# Nanobody variants against RefZ

The target was RefZ, the forespore capture DNA-binding protein from Bacillales; the sequence used may cover only one domain.

Target sequence: MRKNSKAAIIDAAIYLFNTKGFNGTSVRDIAARADVNAANISYYFQNKNGLLENCFTVFFESYLKELEKGFSFLEYGPEYCLNAMVENVLRYQCENIQLTRFILREMTIDSQVVREIMSTYHVKERYMFKKVLEAGIENGEFKKHSVQYSILQLKGLLQMPFLNTHYVTEVLHVQPHEKYFADKYSDEISHWIKGTLCTEQQAHQKMLINI

The site was a mostly helical surface mixing aromatic and charged side chains. The binder, a nanobody (VHH), met it with CDR2, CDR3 and part of its framework.

Starting nanobody: EVQLVESGGGVVQPGGSLRLSCAASGFDLSRNNMYWYRQAAGIERELIASINKSGLTFYVKSVKGRFTISRDNSENTMYLQMNSLRAEDTGLYYCAKPPPATHFFEAGPAEYILYWGQGTLVTVSS

Structure prediction before any mutation:
């Protein structure tokens, strides 16, 4: 019962927040869609803001776990590690596409919930990206460059498919919800990493196998 | 049934070259992420090179610039060209394939591999 009710409430909230907006959705709407008593929502989440905070927590805890799994490959080298981090978080975002779209849009709002998420989770994310990029610069795999701007560029690449859905799907005909997207787009980011961040010796090795 | 058969190992002097082959059967090699591992005596198998479905290659630092992975889709065969061989390259070399759902960079650890060949021995000695 607890597993089904809590998960059902979260799923209903994500759907309604995406379709009606946060302000346009009531706890009663969520309870009706989840087929639960409103008291169950109060029990698990207190109120609509508590439910919103839970959505952020669920997303970022899982997101960071996937990022950490990729980060554990640092022993294979910084380029490998960075690619594993990208592949893992991109897959997570695609598998949870409605939650991802909602969270990324809400992160643009300056709110207390967003500030708490930044202080708790985004600092950890920055640490991992910074560590990998600095390791690659130190060992000569990556060009010397601004680590902060490289993180900004990577974040832009990772988030764009989920922020402007109509442009991505209707104009570019790219389908983030399809099974093949994560692998295809991971390859595109891997090319960007190799072409933009890696030293010429690293990038040149790949081109020699085209014979 | 999935099978991988390595060949091309042998004895070579330091600085020499060898080309390893991995003949695949039971699946289309060109549609799969494929990996080369090596195992020195008393050590676990370690990833050295990989190639994904679209032809993107990756090499660990110890072999970058010396080893080149390639494939011939018409022969359903993957290759590892090994140049500038060193004594520390001595070991048993395996080609490998993870389960179908495994993502390219996720399969670095050997415990995620499902299908192994029998291995081909490379000995670099003076």
């Amino acid at each position: 019962m607890r597993k089904n009710s809590k998960a059902a409430i979260i799923d209903a909230a994500i759907y309604l927040f995406n379709t009606k907006g946060f302000n346009g959705t009531s706890v009663r709407d969520i309870a009706a869609r989840a087929d639960v008593n409103a008291a169950n929502i109060s029990y698990y989440f207190q109120n609509k803001n508590g439910l919103l905070e839970n959505c952020f927590t669920v997303f970022f805890e899982s997101y960071l776990k996937e990022l950490e799994k990729g980060f554990s490959f640092l022993e294979y080298g910084p380029e490998y590690c960075l690619n594993a981090m990208v592949e893992n978080v991109l897959r997570y975002q695609c598998e949870n596409i409605q939650l991802t779209r909602f969270i990324l849009r809400e992160m643009t709002i300056d709110s207390q919930v967003v500030r708490e998420i930044m202080s708790t989770y985004h600092v950890k994310e920055r640490y991992m990206f910074k560590k990998v990029l600095e390791a690659g610069i130190e060992n000569g795999e990556f060009k010397k460059h601004s680590v902060q701007y490289s993180i900004l560029q990577l974040k832009g690449l990772l988030q764009m498919p989920f922020l402007n859905t109509h442009y991505v799907t209707e104009v570019l005909h790219v389908q983030p919800h399809e099974k093949y997207f994560a692998d295809k787009y991971s390859d595109e980011i891997s090319h960007w990493i190799k072409g933009t961040l890696c030293t010429e010796q690293q990038a040149h090795q790949k081109m020699l196998i085209n014979i | 049934e999935v099978q991988l058969v390595e060949s091309g190992g042998g004895v070579v002097q330091p600085g020499g070259s060898l080309r390893l082959s991995c003949a695949a059967s039971g699946f289309d090699l060109s549609r799969n992420n494929m990996y080369w591992y090596r195992q020195a005596a008393g050590i676990e198998r370690e990833l050295i090179a990989s190639i994904n479905k679209s032809g993107l290659t990756f090499y660990v630092k110890s072999v970058k610039g010396r080893f080149t992975i390639s494939r011939d889709n018409s022969e359903n065969t993957m290759y590892l060209q090994m140049n500038s061989l060193r004594a520390e390259d001595t070991g048993l070399y395996y080609c490998a394939k993870p389960p179908p759902a495994t993502h390219f960079f996720e399969a670095g650890p050997a415990e995620y591999i499902l299908y192994w060949g029998q291995g081909t021995l490379v000995t670099v000695s003076s």

All structures and outcomes here were predicted by models, and none was tested experimentally. Numbering is sequential along each chain and follows no antibody scheme. Each candidate was made from, and compared with, the best nanobody so far, called the current lead.

## 1. p.Phe104Pro

In CDR3, Phe104 hydrogen-bonded through its backbone to target Glu87. Proline weakened predicted binding and was not kept. The candidate could not be placed reliably on RefZ. Proline lacks an amide hydrogen, which may have broken that bond, though losing the aromatic ring may also have mattered.

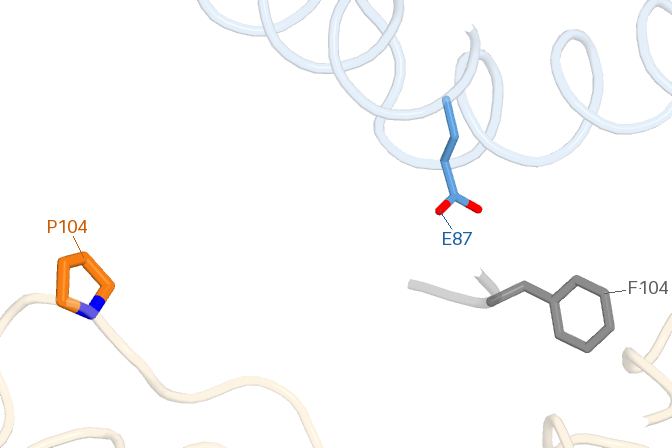
The p.Phe104Pro change is overlaid on the earlier pose near target Glu87, with the old side chain gray, the new one orange and target residues blue. Dashes in these pictures mark polar contacts in a single prediction; only those that persist from model to model count as bonds in the text.

## 2. p.His103Tyr + p.Phe104Leu + p.Pro109Leu

His103 lay against target Glu87 and Arg91 and hydrogen-bonded to Arg91 and Asp183. Also in CDR3, Phe104 bonded to target Glu87, and Pro109 touched target Phe73. Predicted binding was weaker, so the starting design remained the current lead. No dependable binding position emerged, and the three effects could not be separated.

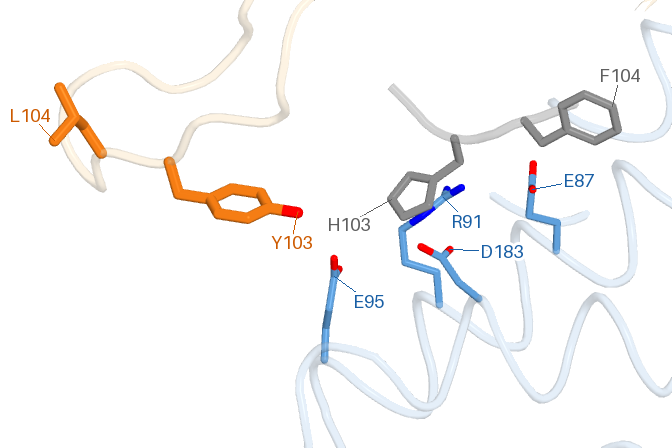
The p.His103Tyr + p.Phe104Leu changes are overlaid on the earlier pose, with target Glu87, Arg91, Glu95 and Asp183.

## 3. p.Phe58Ala

Phe58 in CDR2 rested against target Glu79 and Tyr80. Alanine gave weaker predicted binding and was dropped. The complex was uncertain, but a methyl group probably could not fill the space the ring had occupied.

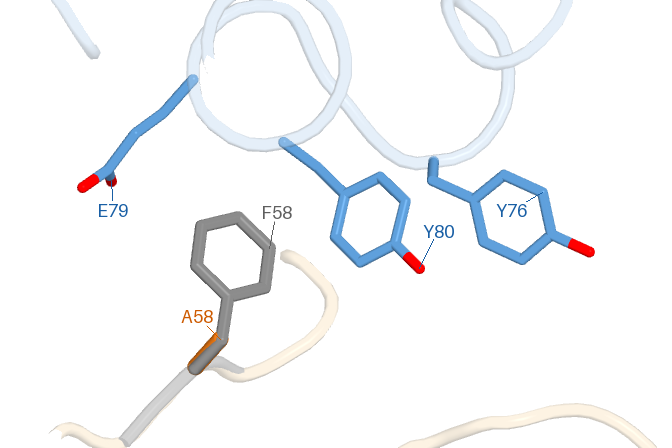
The p.Phe58Ala change is overlaid on the earlier pose, with target Tyr76, Glu79 and Tyr80.

## 4. p.Ala101Gly

Ala101 in CDR3 had no consistent contact with RefZ. With glycine, predicted binding was stronger, and this candidate became the current lead. Gly101 made no lasting contact either, so the contacts did not explain the gain. Glycine may have let the loop bend more favorably.

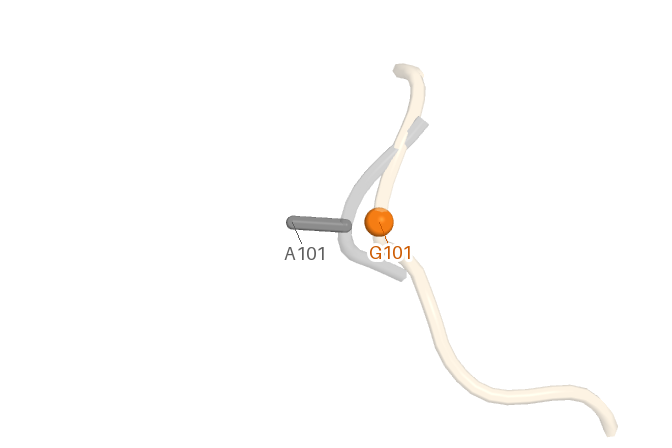
The p.Ala101Gly change is shown, with no target residue close enough to draw.

## 5. p.Tyr59Lys

Tyr59 in CDR2 leaned on Gln205, near the target's C-terminus. Predicted binding was essentially unchanged, and tyrosine stayed. Lysine did not maintain the contact, suggesting that it had contributed little.

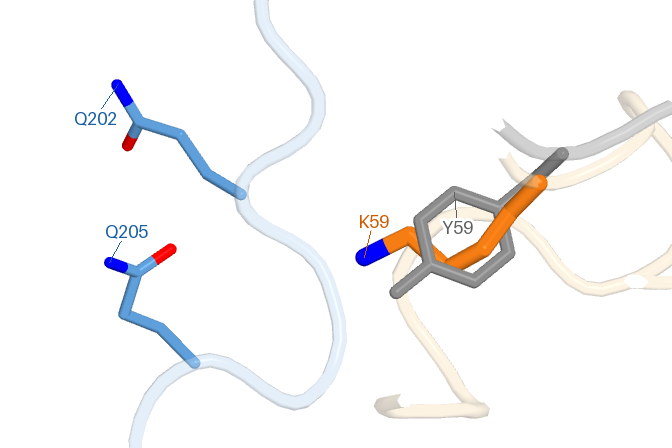
The p.Tyr59Lys change appears beside target Gln202 and Gln205.

## 6. p.His103Pro

In the current lead, His103 touched target Glu87 and Arg91 and hydrogen-bonded to the latter. Predicted binding became much weaker, and the candidate was set aside. It had no reliable placement. In this sequence, losing the hydrogen bond or restricting the backbone may have unsettled CDR3.

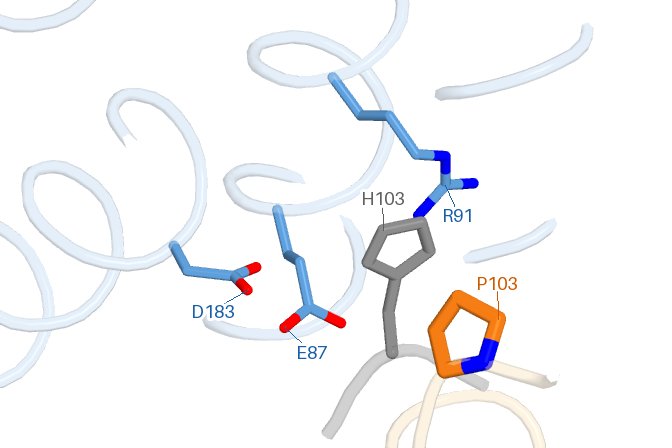
The p.His103Pro change is overlaid on the earlier pose, with target Glu87, Arg91 and Asp183.

## 7. p.Leu114Asp

Leu114, late in CDR3, made no persistent target contact. Aspartate strengthened predicted binding and joined Gly101 in the current lead. It found no partner on RefZ either, so any benefit was presumably indirect, perhaps through loop shape or overall charge.

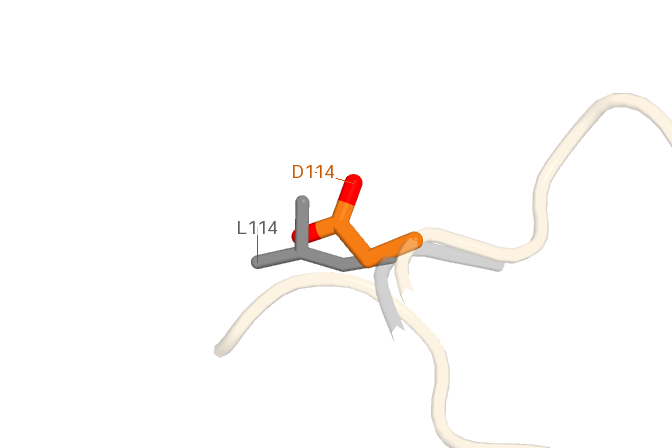
The p.Leu114Asp change is shown, with no target residue within drawing range.

## 8. p.Phe104Lys

Phe104 still made its backbone hydrogen bond to target Glu87. Lysine left predicted binding far weaker and was rejected. No trustworthy complex resulted. Because lysine retains an amide hydrogen, the phenylalanine side chain itself seemed to matter, possibly by supporting the loop's shape.

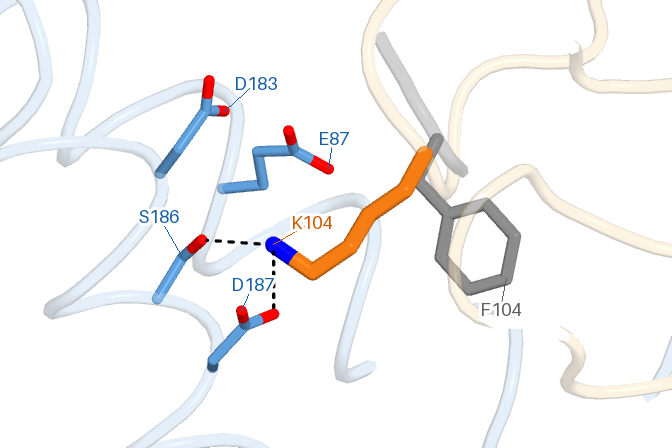
The p.Phe104Lys change is drawn with target Glu87, Asp183, Ser186 and Asp187.

## 9. p.Arg31Glu + p.His103Pro + p.Glu106Asp

Arg31 in CDR1 had no regular target partner. In CDR3, His103 still contacted target Glu87 and Arg91, while Glu106 only grazed target Phe73, Tyr80 and Glu87. Together the changes gave stronger predicted binding, and all three were carried forward.

Asp106 formed a salt bridge with target Lys69 and a hydrogen bond to Asn88, despite lying near the like charge of Glu87. Pro103 rested on target Glu87 and Arg91, and Glu31 remained unengaged. Hydrogen bonds from binder Lys61 to target Asn139 and from binder Gly108 to target Tyr80 were lost. The shorter acid's new bonds plausibly offset a proline that had been harmful alone, but Asp106 was never tried separately, and Asp114 had also arrived since candidate 6.

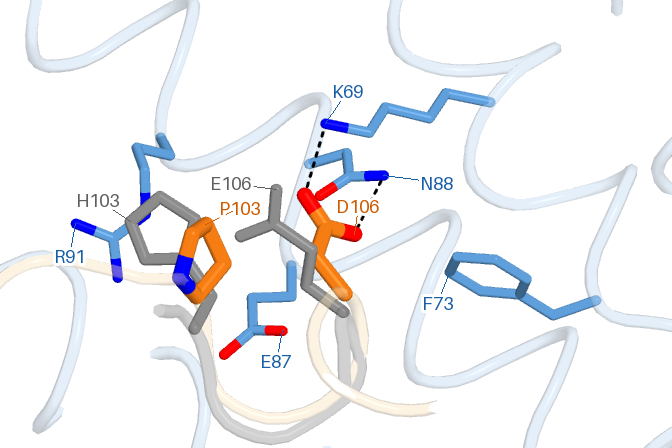
The p.His103Pro + p.Glu106Asp changes appear with target Lys69, Phe73, Glu87, Asn88 and Arg91.

## 10. p.Pro109Arg

Pro109 in CDR3 sat against target Phe73. Predicted binding was much stronger with arginine, which entered the current lead.

Arg109 kept the Phe73 contact and hydrogen-bonded to both the backbone and side chain of target Ser72. Arginine probably suited this spot because its long stem could lie along the ring while its tip donated hydrogen bonds.

The nanobody also shifted, bringing its Leu56 onto target Asp187 and His191 and its Phe58 onto target Ser190. Phe58 left target Glu79, and Pro103 and Asp106 drew away from target Glu87. The added CDR2 packing and reduced charge repulsion may have shared in the gain.

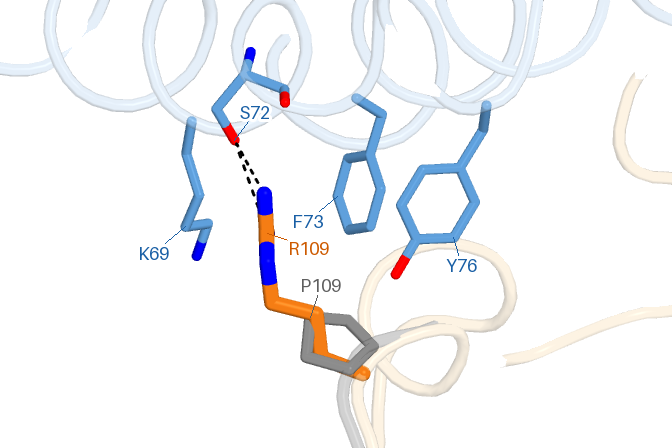
The p.Pro109Arg change is shown with target Lys69, Ser72, Phe73 and Tyr76.

## 11. p.Pro103Ala

Pro103 now touched only Arg91 on the target. Alanine made no clear difference to predicted binding, so proline was retained. Ala103 kept the same contact, suggesting that a small side chain sufficed in this version of the loop.

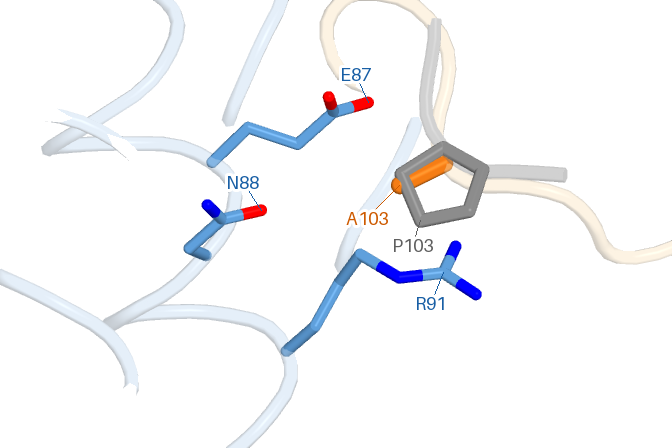
The p.Pro103Ala change appears near target Glu87, Asn88 and Arg91.

## 12. p.Phe104Asp

The backbone of Phe104 remained bonded to target Glu87. Much weaker predicted binding followed the change to aspartate, which was discarded. The binding position was uncertain. Repulsion from Glu87 may have contributed, but lysine had also fared badly, making loss of the ring the likelier common cause.

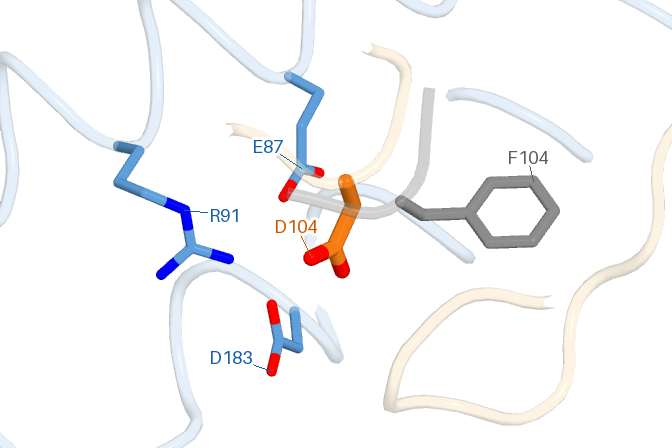
The p.Phe104Asp change is drawn with target Glu87, Arg91 and Asp183.

## 13. p.Lys53Tyr

Lys53 in CDR2 formed a salt bridge with target Asp183. Predicted binding held about level, and the current lead stood. Tyr53 lay against target Asp183 and Asp187 and hydrogen-bonded to the latter, while binder Phe58 lost target Ser190. The gains and losses apparently balanced.

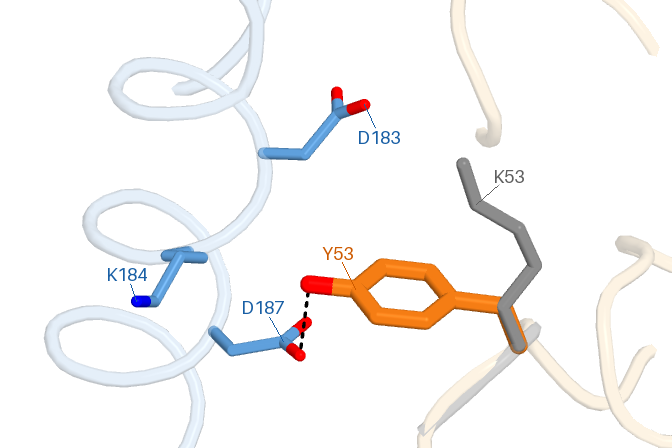
The p.Lys53Tyr change is shown beside target Asp183, Lys184 and Asp187.

## 14. p.Tyr112Phe

Tyr112 in CDR3 just brushed target Lys69. Removing its hydroxyl left predicted binding much the same, and the change was not adopted. Phe112 had no stable target contact, while binder Phe58 picked up target Asn83. The hydroxyl seemed dispensable.

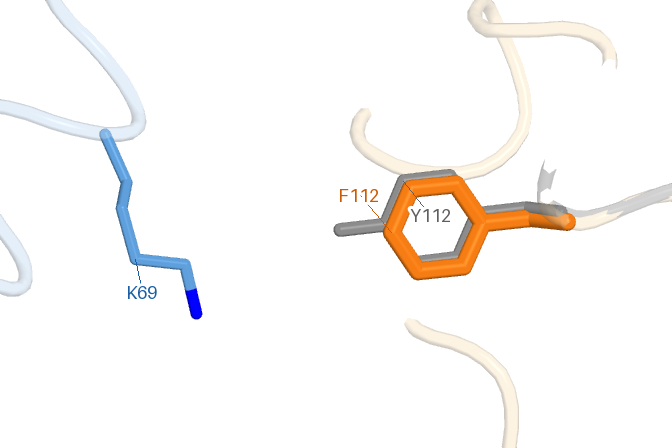
The p.Tyr112Phe change appears with target Lys69.

## 15. p.Gly108Tyr

Gly108 in CDR3 hydrogen-bonded through its backbone to target Tyr76. Tyrosine made predicted binding far weaker, so glycine stayed.

The new ring touched target Phe73, Tyr76 and Tyr80, and binder Phe58 and Pro103 regained target Glu79 and Glu87, respectively. However, the backbone bond disappeared, framework Leu47 and Val60 both lost target Tyr76, and Phe58 lost target Ser190. The bulky ring probably displaced interactions worth more than those it added.

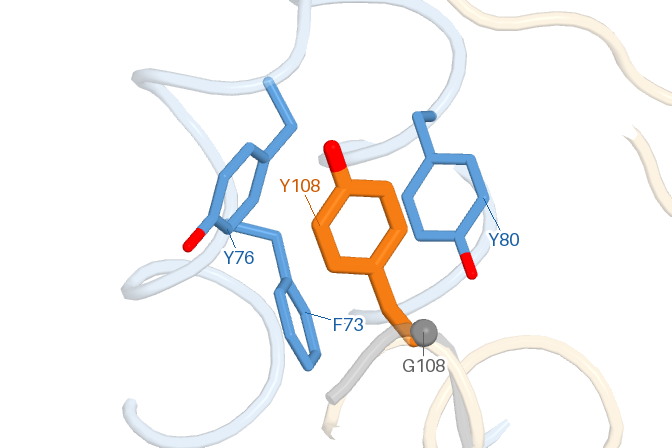
The p.Gly108Tyr change is drawn with target Phe73, Tyr76 and Tyr80.

## The resulting design

Candidate 10 ranked best overall, with much stronger predicted binding than the start and a confidently modelled interface. It carried p.Arg31Glu + p.Ala101Gly + p.His103Pro + p.Glu106Asp + p.Pro109Arg + p.Leu114Asp.

Final nanobody: EVQLVESGGGVVQPGGSLRLSCAASGFDLSENNMYWYRQAAGIERELIASINKSGLTFYVKSVKGRFTISRDNSENTMYLQMNSLRAEDTGLYYCAKPPPGTPFFDAGRAEYIDYWGQGTLVTVSS

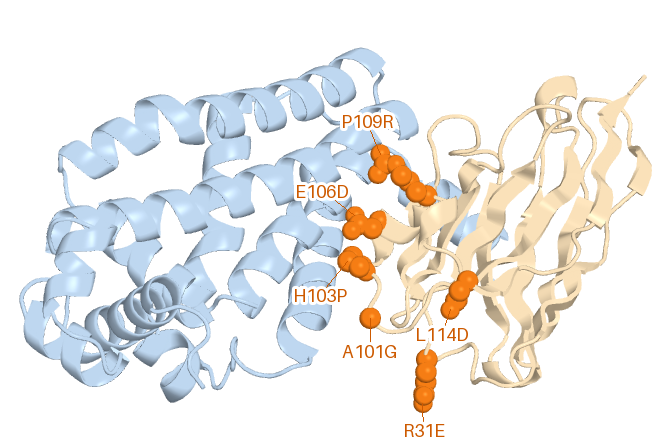
The whole complex shows RefZ in pale blue and the nanobody in pale orange, with side chains that differ from the start as orange spheres.

## What RefZ wanted from a binder

In CDR3, the predictions favored arginine at 109 against target Ser72 and Phe73, glycine at 101 and 108, and phenylalanine at 104. Phe105, never varied, lay against target Tyr80, Asn83, Ala84 and Glu87. A short acid at 106 facing target Lys69 and Asn88 was favored as part of a combination, after which proline or alanine served at 103. Aspartate at 114 helped without direct contact.

In CDR2, the predictions favored keeping the ring at 58 against target Tyr80, and accepted lysine or tyrosine at 53 beside target Asp183. Unvaried support came from Asn52, Ser54 and Leu56 around target Asp187, framework Leu47, Val60 and Lys61 around target Tyr76, and Lys64 pairing with target Glu79 and Glu141.

The predictions disfavored replacing Phe104, trimming Phe58 to alanine, introducing Pro103 alone into the early loop, and adding bulk at 108 at the expense of the contacts around target Tyr76.